A phenylalanine on one of the target's strands sits at the heart of this site, where the starting minibinder pairs backbone with backbone and gathers side chains around the ring. The target is an acyl-CoA dehydrogenase/oxidase C-terminal domain-containing protein from Actinomycetes. All structures and binding outcomes here are computed, and none has been checked by experiment.

Target: MVGRTEEAKTGKLRPALFVVPTDTPGFTYTAIDMELVSPERQFQVFLDDVRLPADALVGAQDAAIAQLFAGLNPERIMGAASAVGMGRFALNRAVDYVKTRQVWSTPIGAHQGLAHPLAQCHIEVELAKLMMQKAATLYDHGDDGGAAEAANMAKYAAAEASARSVDQAVQSMGGNGLTQEYGVAAMLTSSRLARIAPISREMVLNFVAQTSLGLPRSY

Starting binder: MRALVILELKDNIKLPLWLNVEQDPETGEYRIPRIRLTVFPIATFKDPDGNIWTIGQAIDDDTGEPVN

Here is the predicted structure of the unmutated complex.
């Protein structure tokens, strides 16, 4: 059961919110550098019977971030947005490359073996973006359940589209796709992360099966 | 209860996680039961106050199950 406080204007409950300061007894963490396009780090976190005073519960008025979490899962939406951005960036680089790179005086983008996979990637990225927009619209209209469903589906679709788009971009550019100059190879680890963490992917599939389709809880 | 817990890390990093929080009915004090997590990064954003919010997929290291 998610702990919540009553929110009077909308009749919706907000999640209970706590803050654990850096030096709180029992809280330790280690930051681990990763091979990603951006400087994000992995964290290993240990909470050992952390205690908080009775007045630690943060009131709803201080909880803009908690409001976002109550109706939208920001991990899902921000993850989807990041993946769409990576996919679009990789596709733009690949398209520019295949439009100008020539073999026998013909741009290599004229070959269906390159054009069709890139077109498919674009379709998938744009569909994921649309699902993100659906989630945001449903959230703005107070449909938290529909927003959560759309956000989960957007996260799944965007992760798949991003991985395919980065992979296809590297493939379409040959050896240049592996160079720092063209910048797409550096995205391989970031786009792969969503697929290497199958628990997140499995979580989304379980959510859709159970919540959208009404199937029994999976094991 | 399941609650949103913001862990404050060094360098103005905020790490929001869904965690179980228990309340002592006699004292009103709260307790986060022991948990070990691996948090895989998804995205960051900065708020107007300069805090760096890190959104991640958190996995309970003992069960292998996601917490968010």
């Amino acid at each position: 059961m998610v702990g919540r406080t009553e929110e009077a204007k909308t009749g919706k409950l907000r999640p209970a919110l706590f803050v654990v300061p850096t030096d709180t007894p029992g809280f330790t963490y280690t930051a681990i550098d990763m091979e990603l396009v951006s400087p994000e780090r992995q964290f290993q976190v240990f909470l050992d019977d952390v205690r908080l005073p009775a007045d630690a519960l943060v009131g709803a008025q201080d909880a803009a971030i908690a409001q976002l979490f109550a109706g939208l899962n920001p991990e899902r939406i921000m993850g989807a947005a990041s993946a769409v951005g990576m996919g679009r960036f990789a596709l733009n680089r690949a398209v520019d490359y295949v439009k100008t790179r020539q073999v026998w005086s013909t741009p290599i983008g004229a070959h269906q073996g390159l054009a069709h996979p890139l077109a498919q990637c674009h379709i998938e990225v744009e569909l994921a973006k649309l699902m993100m927009q659906k989630a945001a619209t449903l959230y703005d209209h107070g449909d938290d359940g529909g927003a959560a469903e759309a956000a989960n589906m957007a996260k799944y679709a965007a992760a798949e589209a991003s991985a395919r788009s980065v992979d296809q971009a590297v493939q379409s550019m040959g050896g240049n796709g592996l160079t720092q100059e063209y910048g797409v190879a550096a995205m391989l680890t970031s786009s792969r992360l969503a697929r290497i963490a199958p628990i997140s992917r499995e979580m989304v599939l379980n959510f859709v099966a159970q919540t959208s389709l009404g199937l029994p809880r999976s094991y | 209860m399941r609650a949103l817990v913001i862990l404050e890390l060094k360098d103005n990093i905020k790490l929001p996680l869904w965690l179980n929080v228990e309340q002592d009915p006699e004292t009103g004090e709260y307790r986060i039961p022991r948990i070990r997590l691996t948090v895989f990064p998804i995205a960051t954003f900065k708020d107007p106050d300069g805090n760096i919010w890190t959104i991640g997929q958190a996995i309970d290291d003992d069960t292998g199950e996601p917490v968010n």

That phenylalanine is the target's Phe18. Every substitution is made in the binder and compared with the parent, the best design so far.

## Trial 1: Phe40

The modeled complex suggests that Phe40 to Leu leaves binding about the same. Both side chains lie against the target's Gln42 from the binder's fourth strand, so this contact apparently needs no aromatic ring. The parent keeps Phe.

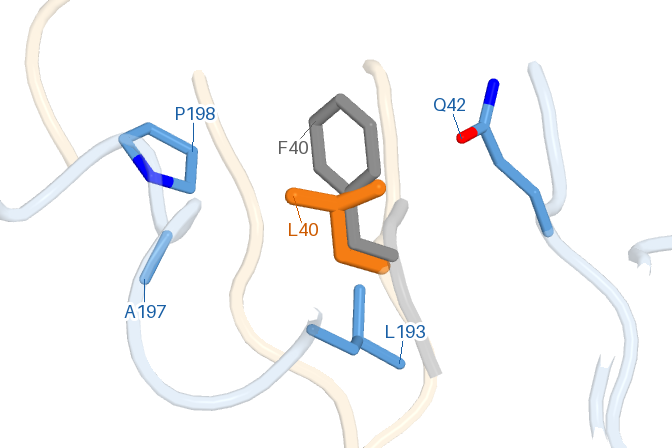
Phe40 to Leu near the target's Gln42, with the old side chain gray, the new one orange and target residues blue. Here and below, any dashes link polar atoms that lie close in one sampled model; some don't hold up in repeat predictions, and the text doesn't count them.

## Trial 2: Pro66

With Pro66 to Asp, predicted affinity is retained. This loop proline rests on the target's Ile199 and Met203, whereas aspartate only grazes Pro198 and Ile199. The lost nonpolar contact seems to matter little, and the parent stands.

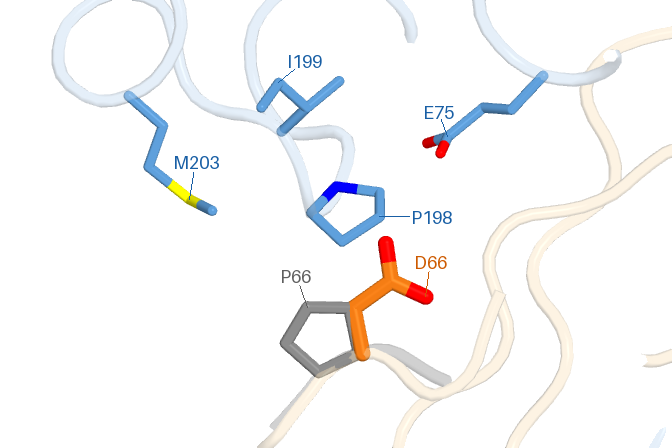
Pro66 to Asp, with the target's Pro198, Ile199 and Met203.

## Trial 3: Pro66

Pro66 to Val seems to leave predicted affinity intact. Valine leaves the target's Ile199 and Met203 and brushes Ser82 and Met86. Cyclic, charged and branched residues fare alike, suggesting a loosely held tail. Pro stays.

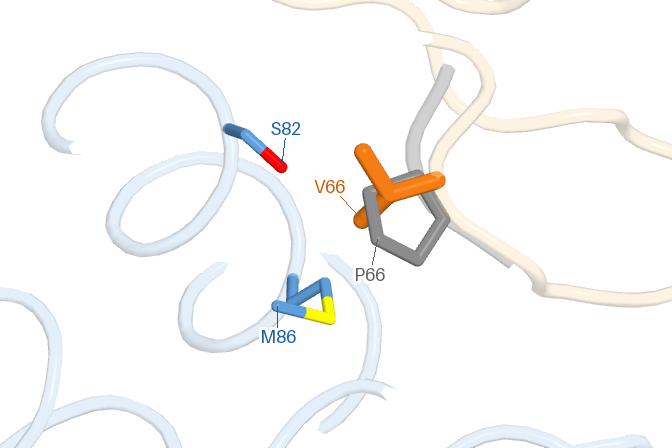
Pro66 to Val, with the target's Ser82 and Met86.

## Trial 4: Leu37

The model indicates that Leu37 to Met makes little difference to binding. Methionine preserves the fourth strand's backbone hydrogen bond and packing with the target's Val45, and also reaches Leu47. The extra reach brings no clear benefit, so Leu remains.

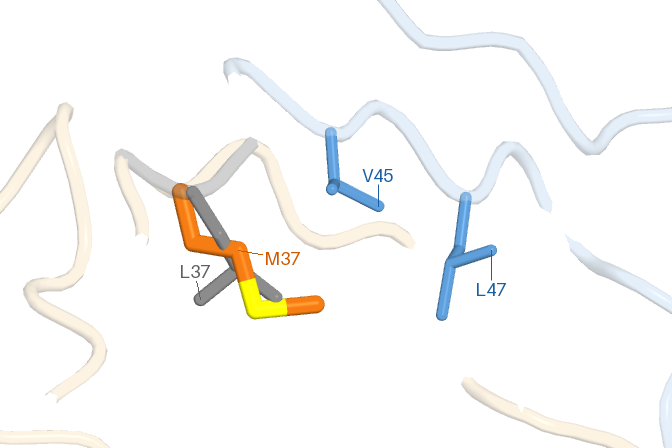
Leu37 to Met, with the target's Val45 and Leu47.

## Trial 5: Arg2

For Arg2 to Phe, computed affinity holds level. Arginine, in the first strand, makes backbone hydrogen bonds with the target's Met1 and Gly3 and touches Val2; phenylalanine finds no lasting contact. Pairing at this tip appears dispensable. The parent is unchanged.

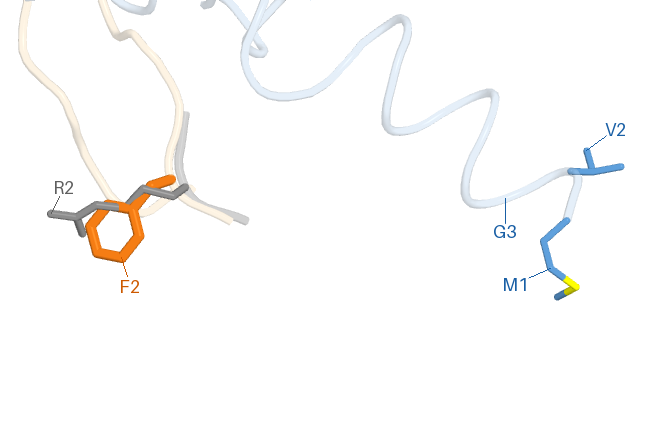
Arg2 to Phe, with the target's Met1, Val2 and Gly3.

## Trial 6: Met1

Met1 to Leu appears to preserve modeled affinity. Methionine lies against the target's Gly3 and Phe18, while leucine merely skims Ala16. Again the binder's N-terminus looks tolerant, and Met is kept.

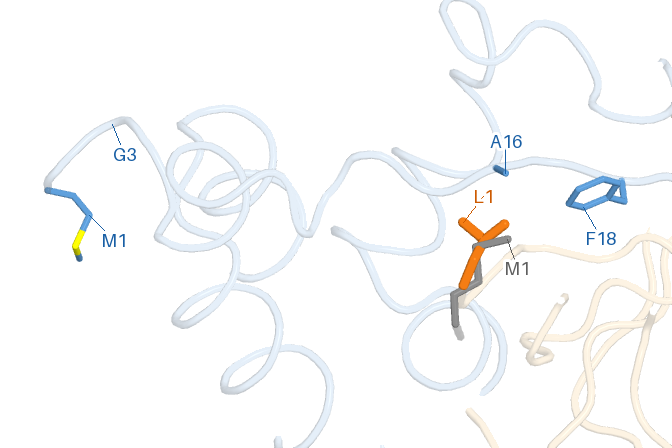
Met1 to Leu, with the target's Gly3, Ala16 and Phe18.

## Trial 7: Gln57

The modeled complex suggests that Gln57 to Val tightens binding. This fifth-strand position trades a hydrogen bond with the target's Ser200 for packing against helical Gly85. Glycine's lack of a side chain may let a compact nonpolar group settle close. The binder's Leu4 and Pro16 also gain the target's Met78, so wider repacking may contribute. Val57 is carried forward.

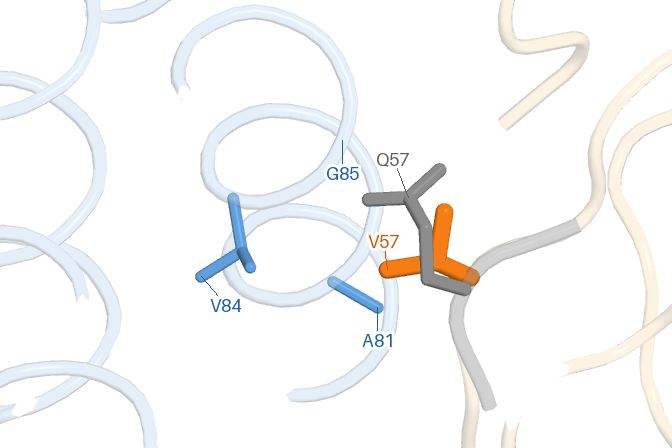
Gln57 to Val, with the target's Ala81, Val84 and Gly85.

## Trial 8: Ala3, Leu17, Leu19 and Glu65

With Ala3 to Trp, Leu17 to Met, Leu19 to Tyr and Glu65 to Ala together, predicted affinity falls. Tryptophan keeps alanine's first-strand contacts with the target's Ala16 and Phe18 and adds Leu57. Positions 17 and 19, in the second strand, hardly engage the target before or after, and loop position 65 loses the target's Phe89.

The binder's Met1, Leu4 and Leu7 each lose a contact, so the added bulk may unsettle the first strand, though no substitution can be blamed alone. The parent stands.

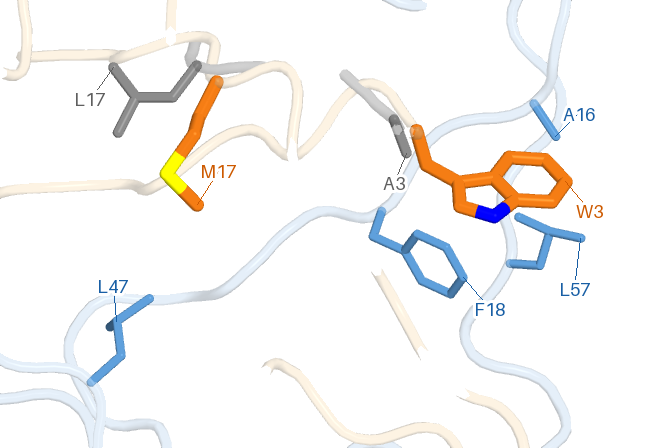
Ala3 to Trp and Leu17 to Met, with the target's Ala16, Phe18, Leu47 and Leu57.

## Trial 9: Met1, Leu17, Tyr30 and Arg31

Combining Met1 to Arg, Leu17 to Asn, Tyr30 to His and Arg31 to Glu seems to diminish predicted affinity sharply, leaving no reliable binding arrangement. In the parent's third strand, Tyr30 covers the target's Phe18, Ala54 and Leu57, and Arg31 forms a salt bridge with Asp49. Histidine offers less nonpolar surface, and glutamate would face a like charge. Polar residues at 1 and 17 may add to the damage. None is adopted.

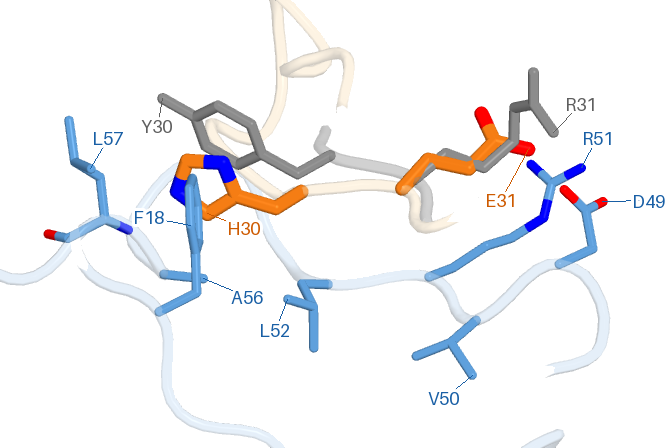
Tyr30 to His and Arg31 to Glu, overlaid on the parent's pose near the target's Phe18, Asp49 and Leu57.

## Trial 10: Lys10, Val39, Ile42 and Glu65

The model indicates that Lys10 to Glu, Val39 to Leu, Ile42 to Val and Glu65 to Leu jointly strengthen binding. Position 10 keeps its backbone hydrogen bond to the target's Tyr29 but leaves Thr22. In the fourth strand, Leu39 adds side-chain packing to its backbone pairing with the target's Phe43.

Val42 retains the target's Val84, Lys129 and Met132, gaining Ala81 and losing a backbone hydrogen bond to Gln133. Leu65 meets the target's Ala186 instead of Phe89. Better nonpolar fit is a plausible cause, but the credit cannot be divided. All four enter the parent.

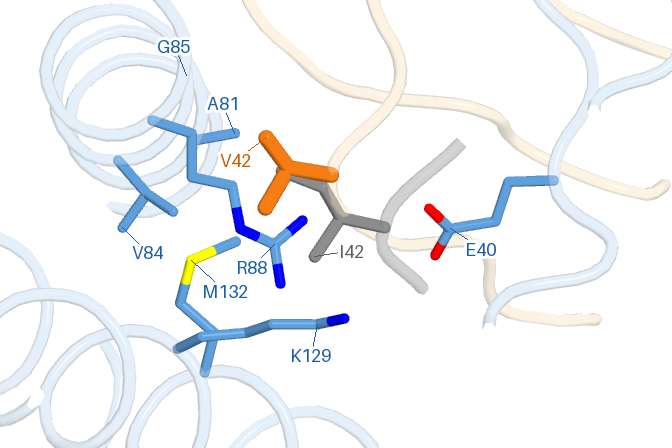
Ile42 to Val, with the target's Ala81, Val84, Lys129 and Met132.

## Trial 11: Pro16

For Pro16 to Thr, computed affinity declines. Both residues touch the target's Met78 from the second strand, so the local contacts do not explain the loss. Proline's rigidity may help shape this stretch, and it stays.

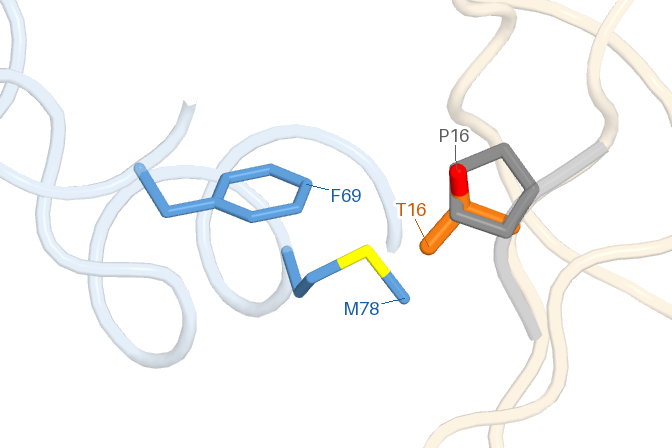
Pro16 to Thr, with the target's Phe69 and Met78.

## Trial 12: Leu9

Leu9 to Asp appears to reduce modeled affinity greatly. From the first strand, leucine nestles among the target's Phe27, Tyr29 and Phe43; aspartate abandons them and only brushes Thr22. Burying a carboxylate among aromatic rings would cost it its hydration, which probably explains the retreat. Leu remains.

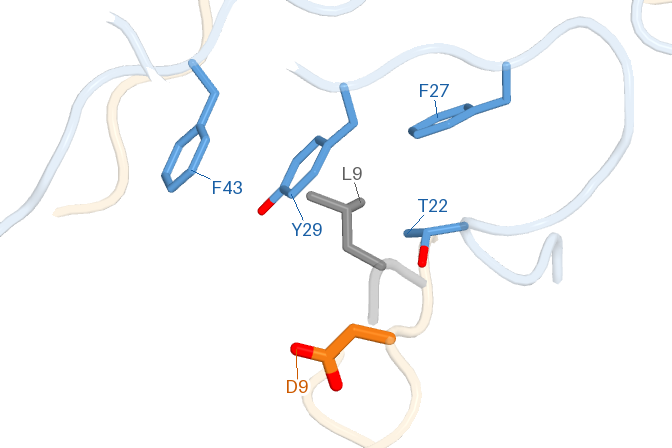
Leu9 to Asp, with the target's Thr22, Phe27, Tyr29 and Phe43.

## Trial 13: Arg2, Ile13, Leu19 and Tyr30

The modeled complex suggests that Arg2 to Tyr, Ile13 to Pro, Leu19 to Glu and Tyr30 to Trp together loosen binding severely. No dependable pose emerges. Proline removes a backbone hydrogen-bond donor where Ile13 met the target's Phe43, glutamate charges a nonpolar position, and tryptophan may fit poorly beside the target's Phe18. Position 2 tolerated an aromatic ring earlier, making it a less likely cause. The parent stands.

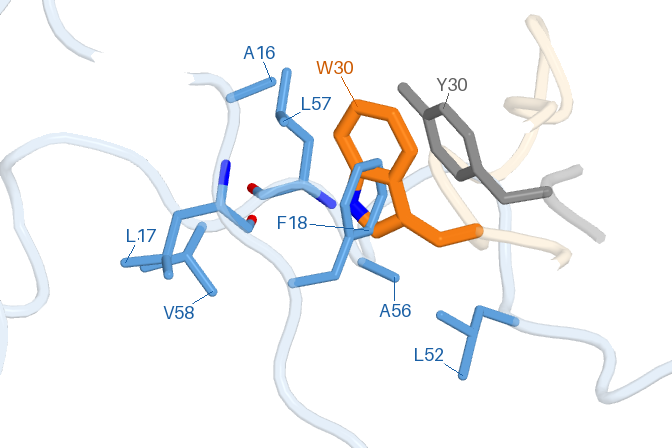
Tyr30 to Trp, overlaid on the parent's pose near the target's Phe18, Leu52 and Leu57.

## Trial 14: Ala43

With Ala43 to Leu, predicted affinity improves. Alanine, in the fourth strand, scarcely reaches the target's Glu40 and Met132, while leucine packs against helical Met132 and Gln133. The longer nonpolar side chain probably fills vacant space. Leu43 is carried forward.

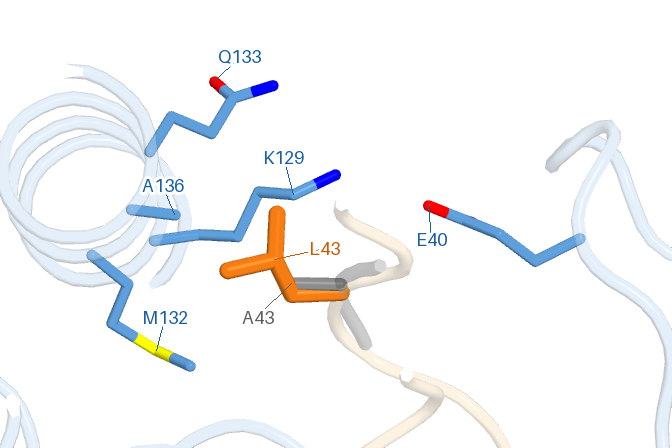
Ala43 to Leu, with the target's Glu40, Met132 and Gln133.

## Trial 15: Asp47

Asp47 to Leu seems to leave predicted affinity intact. Both rest on the target's Tyr139, suggesting that this fourth-strand position is indifferent to charge. Asp is kept.

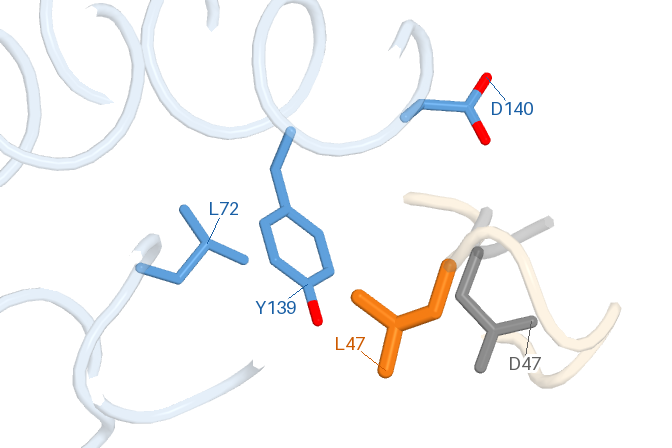
Asp47 to Leu, with the target's Leu72, Tyr139 and Asp140.

## What the target asks of a binder

The best design comes from trial 14 and carries Glu10, Leu39, Val42, Leu43, Val57 and Leu65. It is predicted, with a confidently modeled interface, to bind far better than the start.

Final binder: MRALVILELEDNIKLPLWLNVEQDPETGEYRIPRIRLTLFPVLTFKDPDGNIWTIGVAIDDDTGLPVN

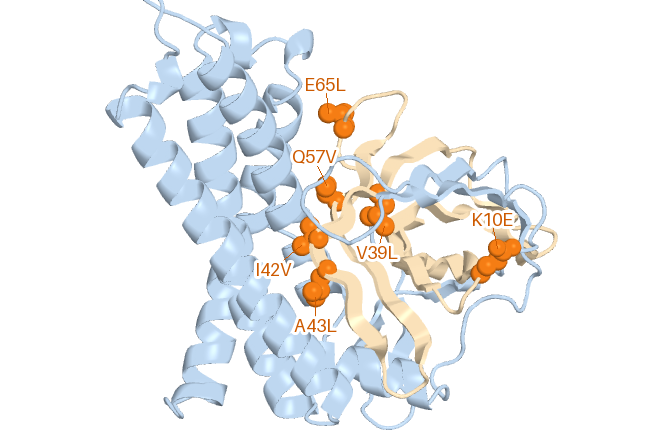
The final complex, with the target pale blue, the binder pale orange and side chains that differ from the start as orange spheres.

The predictions favor a binder whose strands pair with the target's Ala16 to Thr22 and Phe43 to Leu52 segments, supported by well-fitted nonpolar side chains. Single substitutions argue for leucine at binder position 9 in the target's aromatic cluster, proline at 16, compact valine at 57 against the target's Gly85, and leucine at 43 against its Met132.

Evidence from grouped substitutions, which is less certain, supports Leu39, Val42 and Leu65, along with keeping Tyr30 beside the target's Phe18 and Arg31 opposite its Asp49. Binder positions 1, 2, 37, 40, 47 and 66 tolerate the replacements tried singly. The predictions disfavor a charge in the aromatic cluster, loss of Pro16, and changing several residues at once across the second and third strands.